The target was 4a-hydroxytetrahydrobiopterin dehydratase from Bacterioplanes sanyensis.

Target sequence: MSDKLSDDAIQAALSTLPQWQQQMLQGVAALQKDFRFNDFASAMAFAQQVAKLADEHDHHPQLTITYGHVEVLWWSHDVNGISQRDVRLAELCEGL

Starting nanobody, numbered sequentially along the chain: EVQLVESGGGLVQAGGSLRLSCAASGSISSFRVVGWYRQAPGKQRVVVASISSGGTTIYSNSVKGRFTISRDNAKNTVYLQMNSLKPEDTAVYYCWLESKGFDDYWGQGTQVTVSS

Computed backbone of the complex, before any changes:
């Protein structure tokens, strides 16, 4: 079970995750990145890869797919914030 | 309790190859994901490659095309074949495993040094 990360731990994690940022969603901290693509089909294909990654880790993000964009937010419902699992999933997204 | 034992690190010249091994206690089929992280001097530990229980592999962009992760379930062992090594690959490499119970296990690490 993952623990909620402190502010210092979040900043350390962000140092390894360029272009990710901490975003507050209704008072809950999440790791956020907007991934850009040339068209909707490419954005959708990436979102499907993220979905498979999420199912394999049994930890799921918020995805917003628009033309040329996939916004990915990772946070942990059980701790109402960012956990180490969110950091790991963000790292793995970068390898898709 | 799960124990991970890495081997295969060492000193190699740029352009060379190494194969890392990670032997896991217990059955590797009871794990969700296994893989490799590395930590370069003065840097944070970052993911290199992972392989899921279903066989899906993911690689960091810096190693795609040069490194290959594989798993031997009968031997409870995961491998990292590292080809075309560069000085920037110099790091301590850690085997990492996520159990079905969502616990993380880490090896003690093995040093890889790539000389120019």
């Amino acid at each position: 079970m993952s623990d909620k990360l402190s502010d210092d731990a979040i900043q350390a994690a962000l140092s390894t995750l360029p272009q990710w940022q901490q975003q507050m969603l209704q008072g809950v901290a999440a790791l956020q990145k907007d991934f850009r693509f040339n068209d909707f089909a490419s954005a959708m294909a990436f979102a499907q890869q993220v979905a498979k990654l999420a199912d394999e880790h049994d930890h799921h993000p918020q995805l917003t797919i628009t033309y040329g964009h996939v916004e990915v937010l990772w946070w942990s419902h059980d701790v109402n914030g960012i956990s180490q699992r969110d950091v790991r999933l963000a790292e793995l997204c970068e390898g898709l | 309790e799960v124990q991970l034992v890495e081997s295969g690190g060492g000193l190699v010249q740029a352009g060379g190859s190494l194969r890392l091994s990670c032997a896991a206690s217990g059955s590797i089929s009871s794990f969700r994901v296994v893989g490799w992280y590395r930590q370069a001097p003065g840097k944070q530990r970052v993911v290199v490659a992972s392989i899921s229980s279903g066989g899906t592999t993911i690689y960091s962009n810096s190693v795609k095309g040069r490194f290959t992760i594989s798993r031997d379930n009968a031997k409870n062992t995961v491998y990292l074949q590292m080809n075309s090594l560069k000085p920037e690959d110099t790091a301590v490499y850690y085997c990492w495993l996520e159990s079905k119970g969502f616990d993380d296990y880490w090896g003690q690490g093995t040093q890889v040094t790539v000389s120019s």

All structures and binding effects described here were computed, and none was measured.

The first candidate changed tryptophan 96 to tyrosine in the binder's CDR3 and was predicted to bind worse than the starting design. Trp96 had rested against the target's Arg88, whereas the variant could not be placed reliably on the target. The broad indole ring probably gave the arginine a better surface than a smaller ring could.

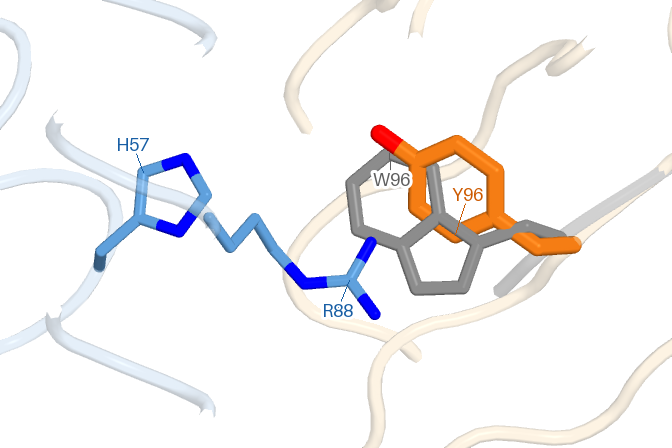
Tryptophan 96 to tyrosine near target His57 and Arg88, with the old side chain gray, the new one orange and target residues blue. The close-ups each come from a single predicted structure, whose polar contacts are dashed; only those that persist from model to model count as bonds in the text.

Mutating glycine 54 to aspartate in CDR2 was predicted to improve binding greatly. The glycine had made no consistent contact, while the aspartate formed a salt bridge with the target's Lys52. That pairing plausibly outweighed the nearby like charge of target Glu56, although contacts also shifted elsewhere, with binder Tyr37 losing its hydrogen bond to target Glu91 and binder Val47 gaining one through the backbone. This candidate became the parent.

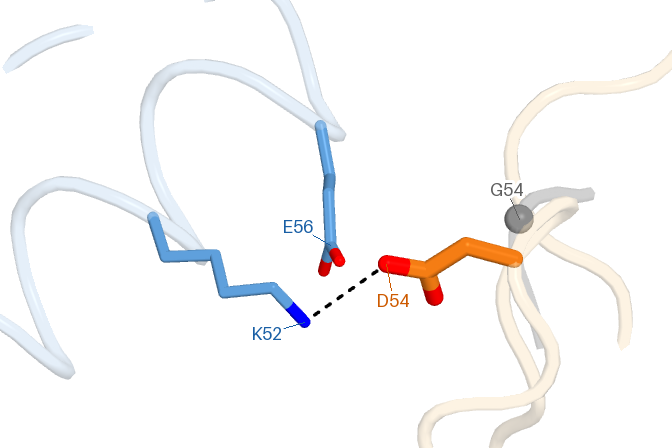
Glycine 54 to aspartate, with target Lys52 and Glu56.

Two CDR2 mutations, serine 52 to tyrosine and threonine 56 to leucine, together gave far worse predicted binding. In the parent, binder Ser52 had hydrogen-bonded to target Glu56, and binder Thr56 to target Lys52. The variant had no dependable binding mode. Crowding by the tyrosine or loss of the threonine hydroxyl could each have been responsible.

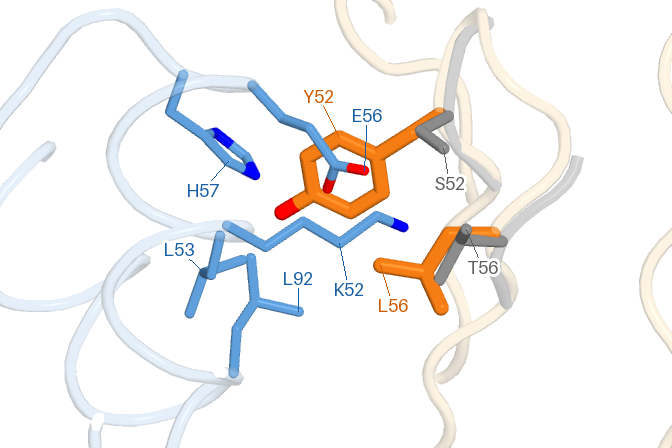
Serine 52 to tyrosine and threonine 56 to leucine, overlaid on the parent's pose, with target Lys52, Leu53, Glu56, His57 and Leu92.

With threonine 56 to histidine alone, the binder was predicted to bind better. The threonine's hydrogen bond to target Lys52 gave way to a ring that lay against target Lys52 and Glu56 and hydrogen-bonded to the latter. Combining surface contact with polarity seemed to suit this charged patch, even though binder Ser52 lost its hydrogen bond and binder Asp54 its salt bridge. His56 was carried forward.

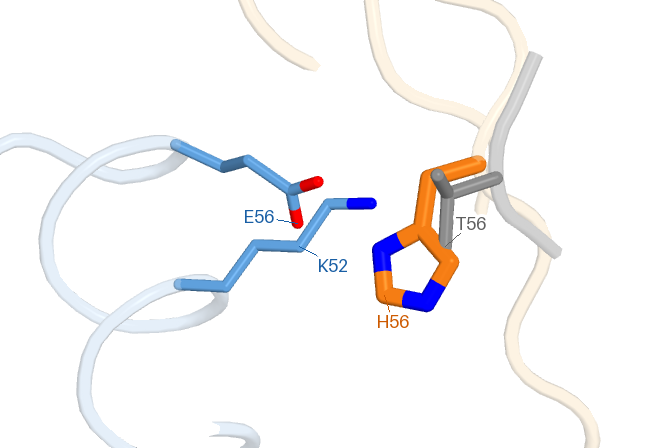
Threonine 56 to histidine, with target Lys52 and Glu56.

The next candidate combined tyrosine 59 to phenylalanine in CDR2 with tryptophan 96 to glutamate, and was predicted to impair binding severely. Either residue at position 59 only grazed target Gly95. Binder Glu96 formed a salt bridge with target Arg88 in place of the tryptophan's packing. That exchange was the likelier cause, since binder Glu98 and Asp104 already offered the arginine negative charge, but the mutations were not separated here.

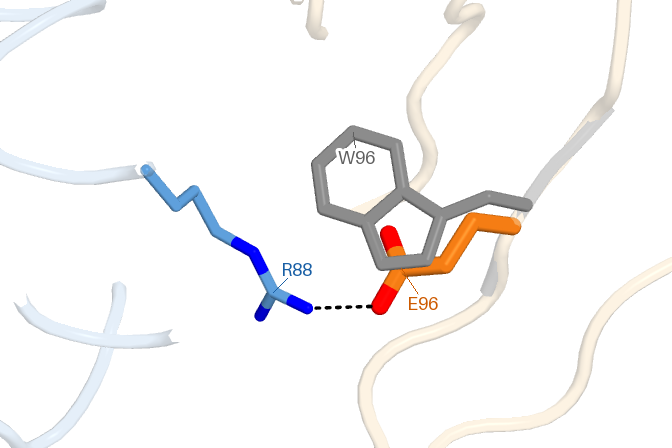
Tryptophan 96 to glutamate, with target Arg88.

Changing phenylalanine 102 to aspartate in CDR3 left predicted binding essentially unchanged. The phenylalanine had brushed target Met1, Ser2 and Asp78, whereas the aspartate lay against target Arg85 and formed a salt bridge with it. An ion pair at the interface's edge may barely repay the cost of shedding water. The parent was kept.

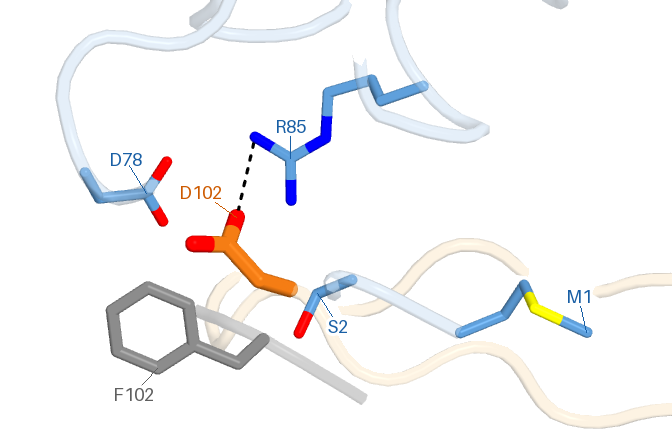
Phenylalanine 102 to aspartate, with target Met1, Ser2, Asp78 and Arg85.

A candidate carrying glutamate 98 to valine and phenylalanine 102 to tyrosine, both in CDR3, was predicted to bind about as well as the parent. Valine stayed against target His57 but gave up the glutamate's hydrogen bond to it and the salt bridge to target Arg88. The tyrosine contacted target Met1, Ser2 and Arg85 and hydrogen-bonded to target Asp78. Gains may have offset losses, or neither change may have mattered much. Neither was retained.

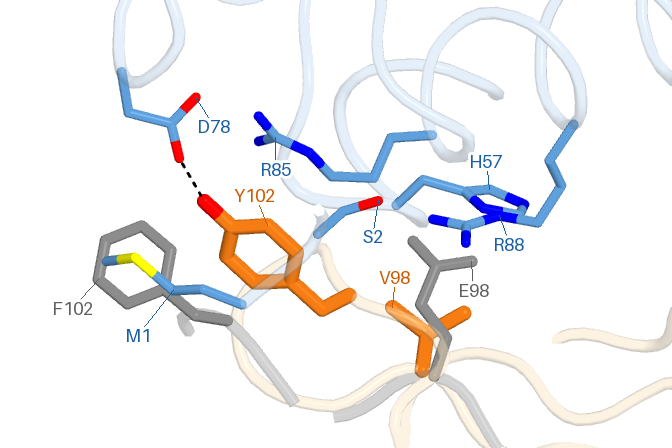
Phenylalanine 102 to tyrosine and glutamate 98 to valine, with the parent overlaid on the new pose and target Met1, Ser2, His57, Asp78, Arg85 and Arg88 drawn.

Predicted binding fell sharply when the sole mutation was glutamate 98 to tryptophan. The indole touched target His57, Arg85 and Arg88 and hydrogen-bonded to the His57 backbone, but the salt bridge disappeared, as did the backbone hydrogen bond from binder Val47 to target Glu91. Because the valine candidate had tolerated losing that salt bridge, bulk probably contributed to the penalty.

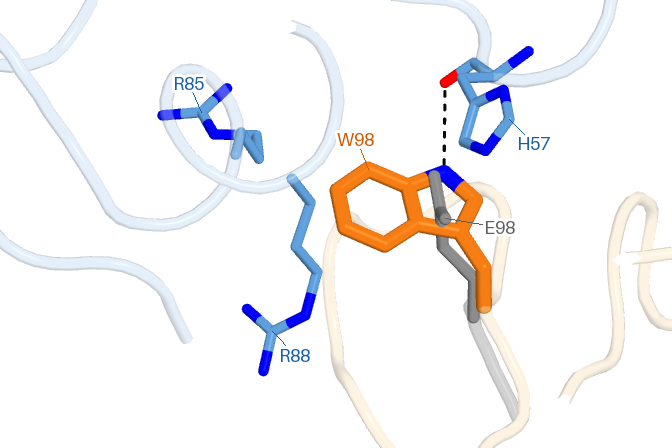
Glutamate 98 to tryptophan, with target His57, Arg85 and Arg88.

Pairing serine 52 to asparagine with glutamate 98 to leucine was predicted to impair binding heavily. The serine had sat against target Glu56, and the glutamate had engaged target His57 and Arg88. With no trustworthy placement of the variant, the loss could not be assigned to either the larger side chain at 52 or the nonpolar one at 98.

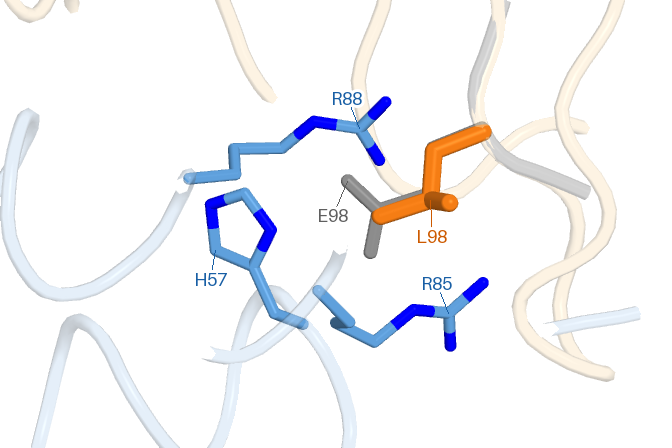
Glutamate 98 to leucine, overlaid on the parent's pose, with target His57, Arg85 and Arg88.

Arginine 32 to glutamine in CDR1, made together with tyrosine 59 to phenylalanine, was predicted to improve binding. The arginine had contacted target Glu56 and Asp58 without a salt bridge, and the glutamine kept only Glu56. Position 59 still just skimmed target Gly95. Meanwhile, binder Ser52 regained its hydrogen bond to target Glu56, and binder Asp54 its salt bridge to target Lys52. The shorter, neutral glutamine may have let CDR2 settle better, but neither mutation was tested alone. Both entered the parent.

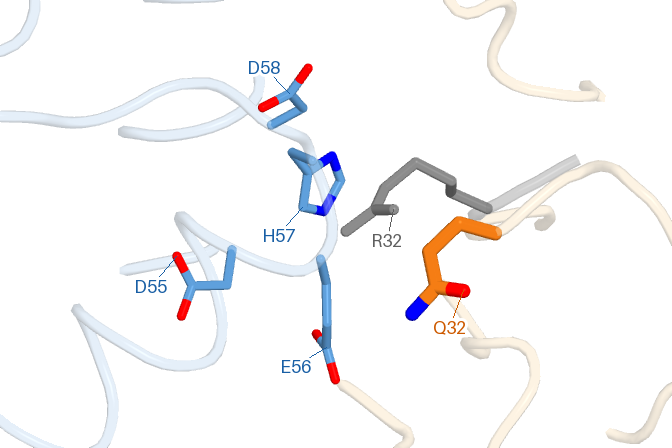
Arginine 32 to glutamine, with target Asp55, Glu56, His57 and Asp58.

The candidate with serine 52 to isoleucine and, in CDR3, aspartate 103 to glutamate was predicted to bind far worse. No convincing complex emerged. Binder Asp103 had made only glancing contact with target Met1, whereas Ser52 had hydrogen-bonded to target Glu56, which a branched hydrocarbon side chain cannot do.

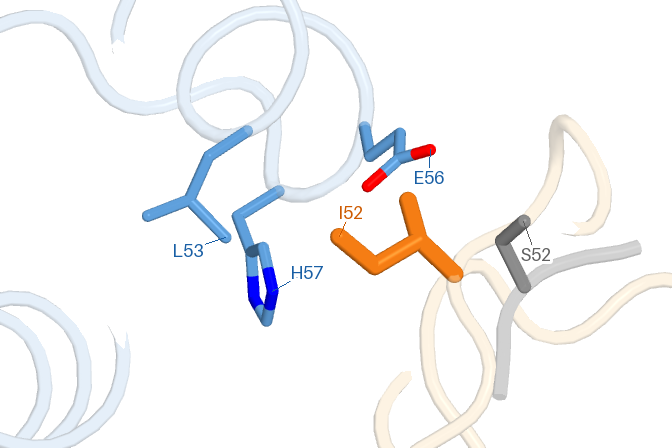
Serine 52 to isoleucine, overlaid on the parent's pose, with target Leu53, Glu56 and His57.

On its own, aspartate 103 to glutamate made no appreciable difference to predicted binding and was not adopted. The longer acid likewise scarcely reached target Met1, and a new backbone hydrogen bond between binder Gly101 and Met1 brought no evident benefit. This pointed to the isoleucine as the cause of the preceding loss.

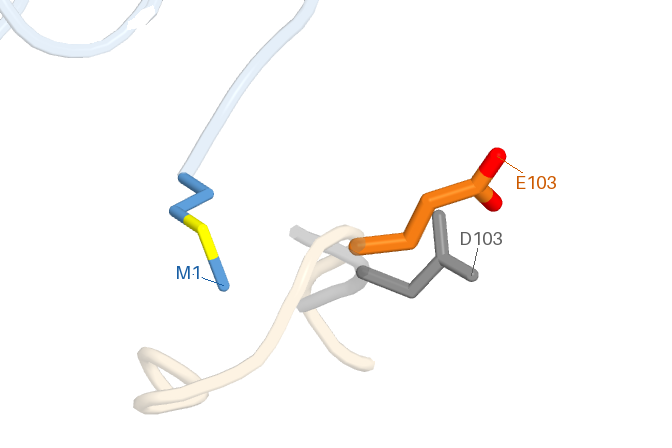
Aspartate 103 to glutamate, with target Met1.

Replacing the binder's CDR1 amide through the mutation glutamine 32 to tyrosine was predicted to impair binding. The glutamine had leaned on target Glu56, but the tyrosine found no lasting contact, and neighboring binder Val33 lost touch with Glu56 too. The rigid ring apparently fitted this spot less well than the flexible glutamine.

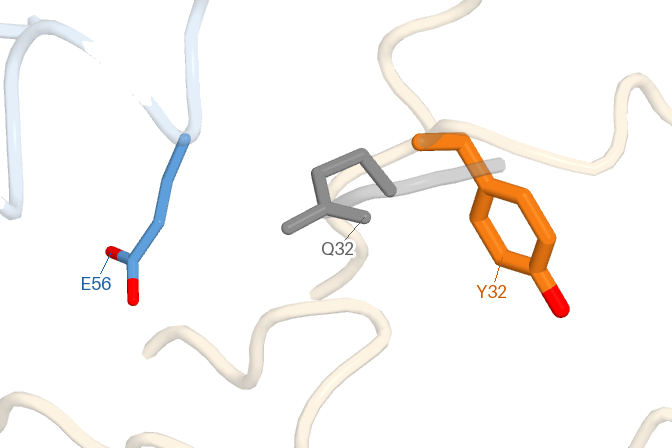
Glutamine 32 to tyrosine, with target Glu56.

Histidine 56 to asparagine, combined with serine 99 to tyrosine in CDR3, was predicted to bind worse than the parent. Asparagine preserved the contact with target Lys52 and the hydrogen bond to target Glu56, but no longer packed against that glutamate. Tyr99 made no stable contact, where Ser99 had formed a backbone hydrogen bond with target Arg85. Either loss could have explained the result.

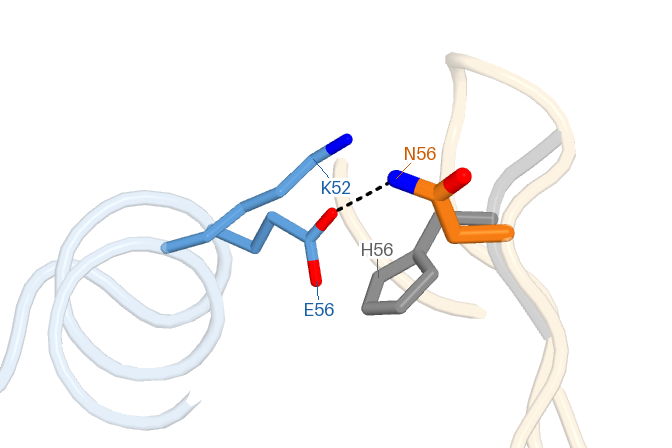
Histidine 56 to asparagine, with target Lys52 and Glu56.

Predicted binding held about level for phenylalanine 59 to leucine together with phenylalanine 102 to histidine. Leucine remained at the fringe of target Gly95, and histidine only brushed target Met1, losing the phenylalanine's faint contact with target Asp78. Both positions seemed too peripheral to matter much, and the parent stood.

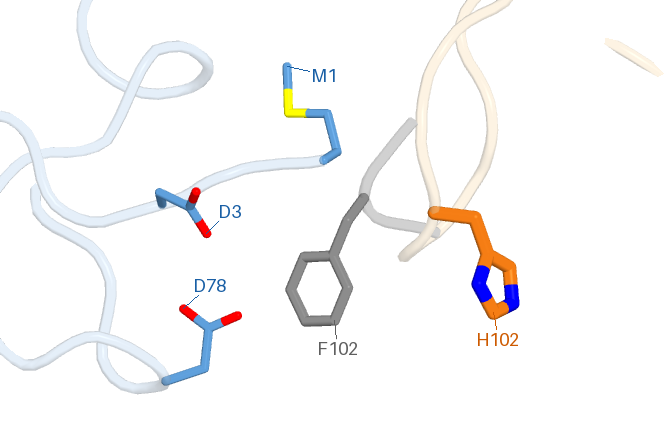
Phenylalanine 102 to histidine, with target Met1, Asp3 and Asp78.

Mutating phenylalanine 102 to glycine was predicted to be roughly neutral for binding. Light contact with target Met1 and Asp78 gave way to light contact with target Arg85. Elsewhere, binder Gln32 moved from target Glu56 to His57, and binder Asp54 lost its salt bridge. The aromatic side chain appeared dispensable, but its removal earned no place in the parent.

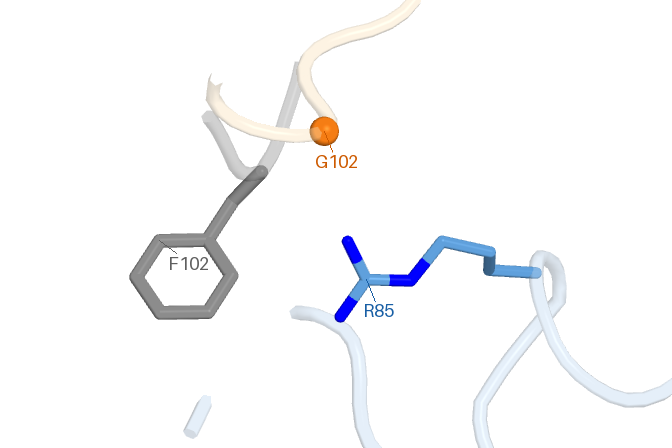
Phenylalanine 102 to glycine, with the parent overlaid on the new pose and target Arg85 drawn.

The best design carried arginine 32 to glutamine, glycine 54 to aspartate, threonine 56 to histidine and tyrosine 59 to phenylalanine. It was predicted to bind far better than the starting nanobody, with a confidently modelled interface.

Its sequence was: EVQLVESGGGLVQAGGSLRLSCAASGSISSFQVVGWYRQAPGKQRVVVASISSDGHTIFSNSVKGRFTISRDNAKNTVYLQMNSLKPEDTAVYYCWLESKGFDDYWGQGTQVTVSS

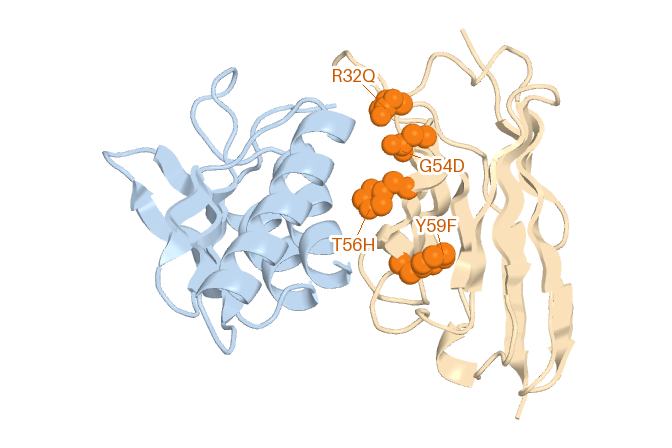
The final complex, with the target pale blue, the binder pale orange and side chains that differ from the start as orange spheres.

Overall, the predictions favored polar side chains facing the target's helical Lys52 and Glu56: aspartate at binder position 54, histidine at 56 and a small serine at 52. Aspartate gave the large gain, although its salt bridge came and went among comparable designs. Every candidate that enlarged binder Ser52 fared far worse, always alongside another mutation. At binder position 32, glutamine was preferred to tyrosine and, in company with Phe59, to arginine.

Around target Arg88 and His57, the predictions favored tryptophan at binder position 96, flanked by Glu98 and Asp104. Tyrosine at 96 and tryptophan at 98 were changes to avoid, as was probably glutamate at 96, while valine at 98 was tolerated alongside Tyr102. Binder Tyr37, Gln44, Val46, Val47, Ile58, Asn61 and Lys64 completed the interface along the target's helices, but were never varied. Binder positions 59, 102 and 103 appeared permissive, and extra contacts from the CDR3 tip to the target's N-terminus or Arg85 brought no predicted gain.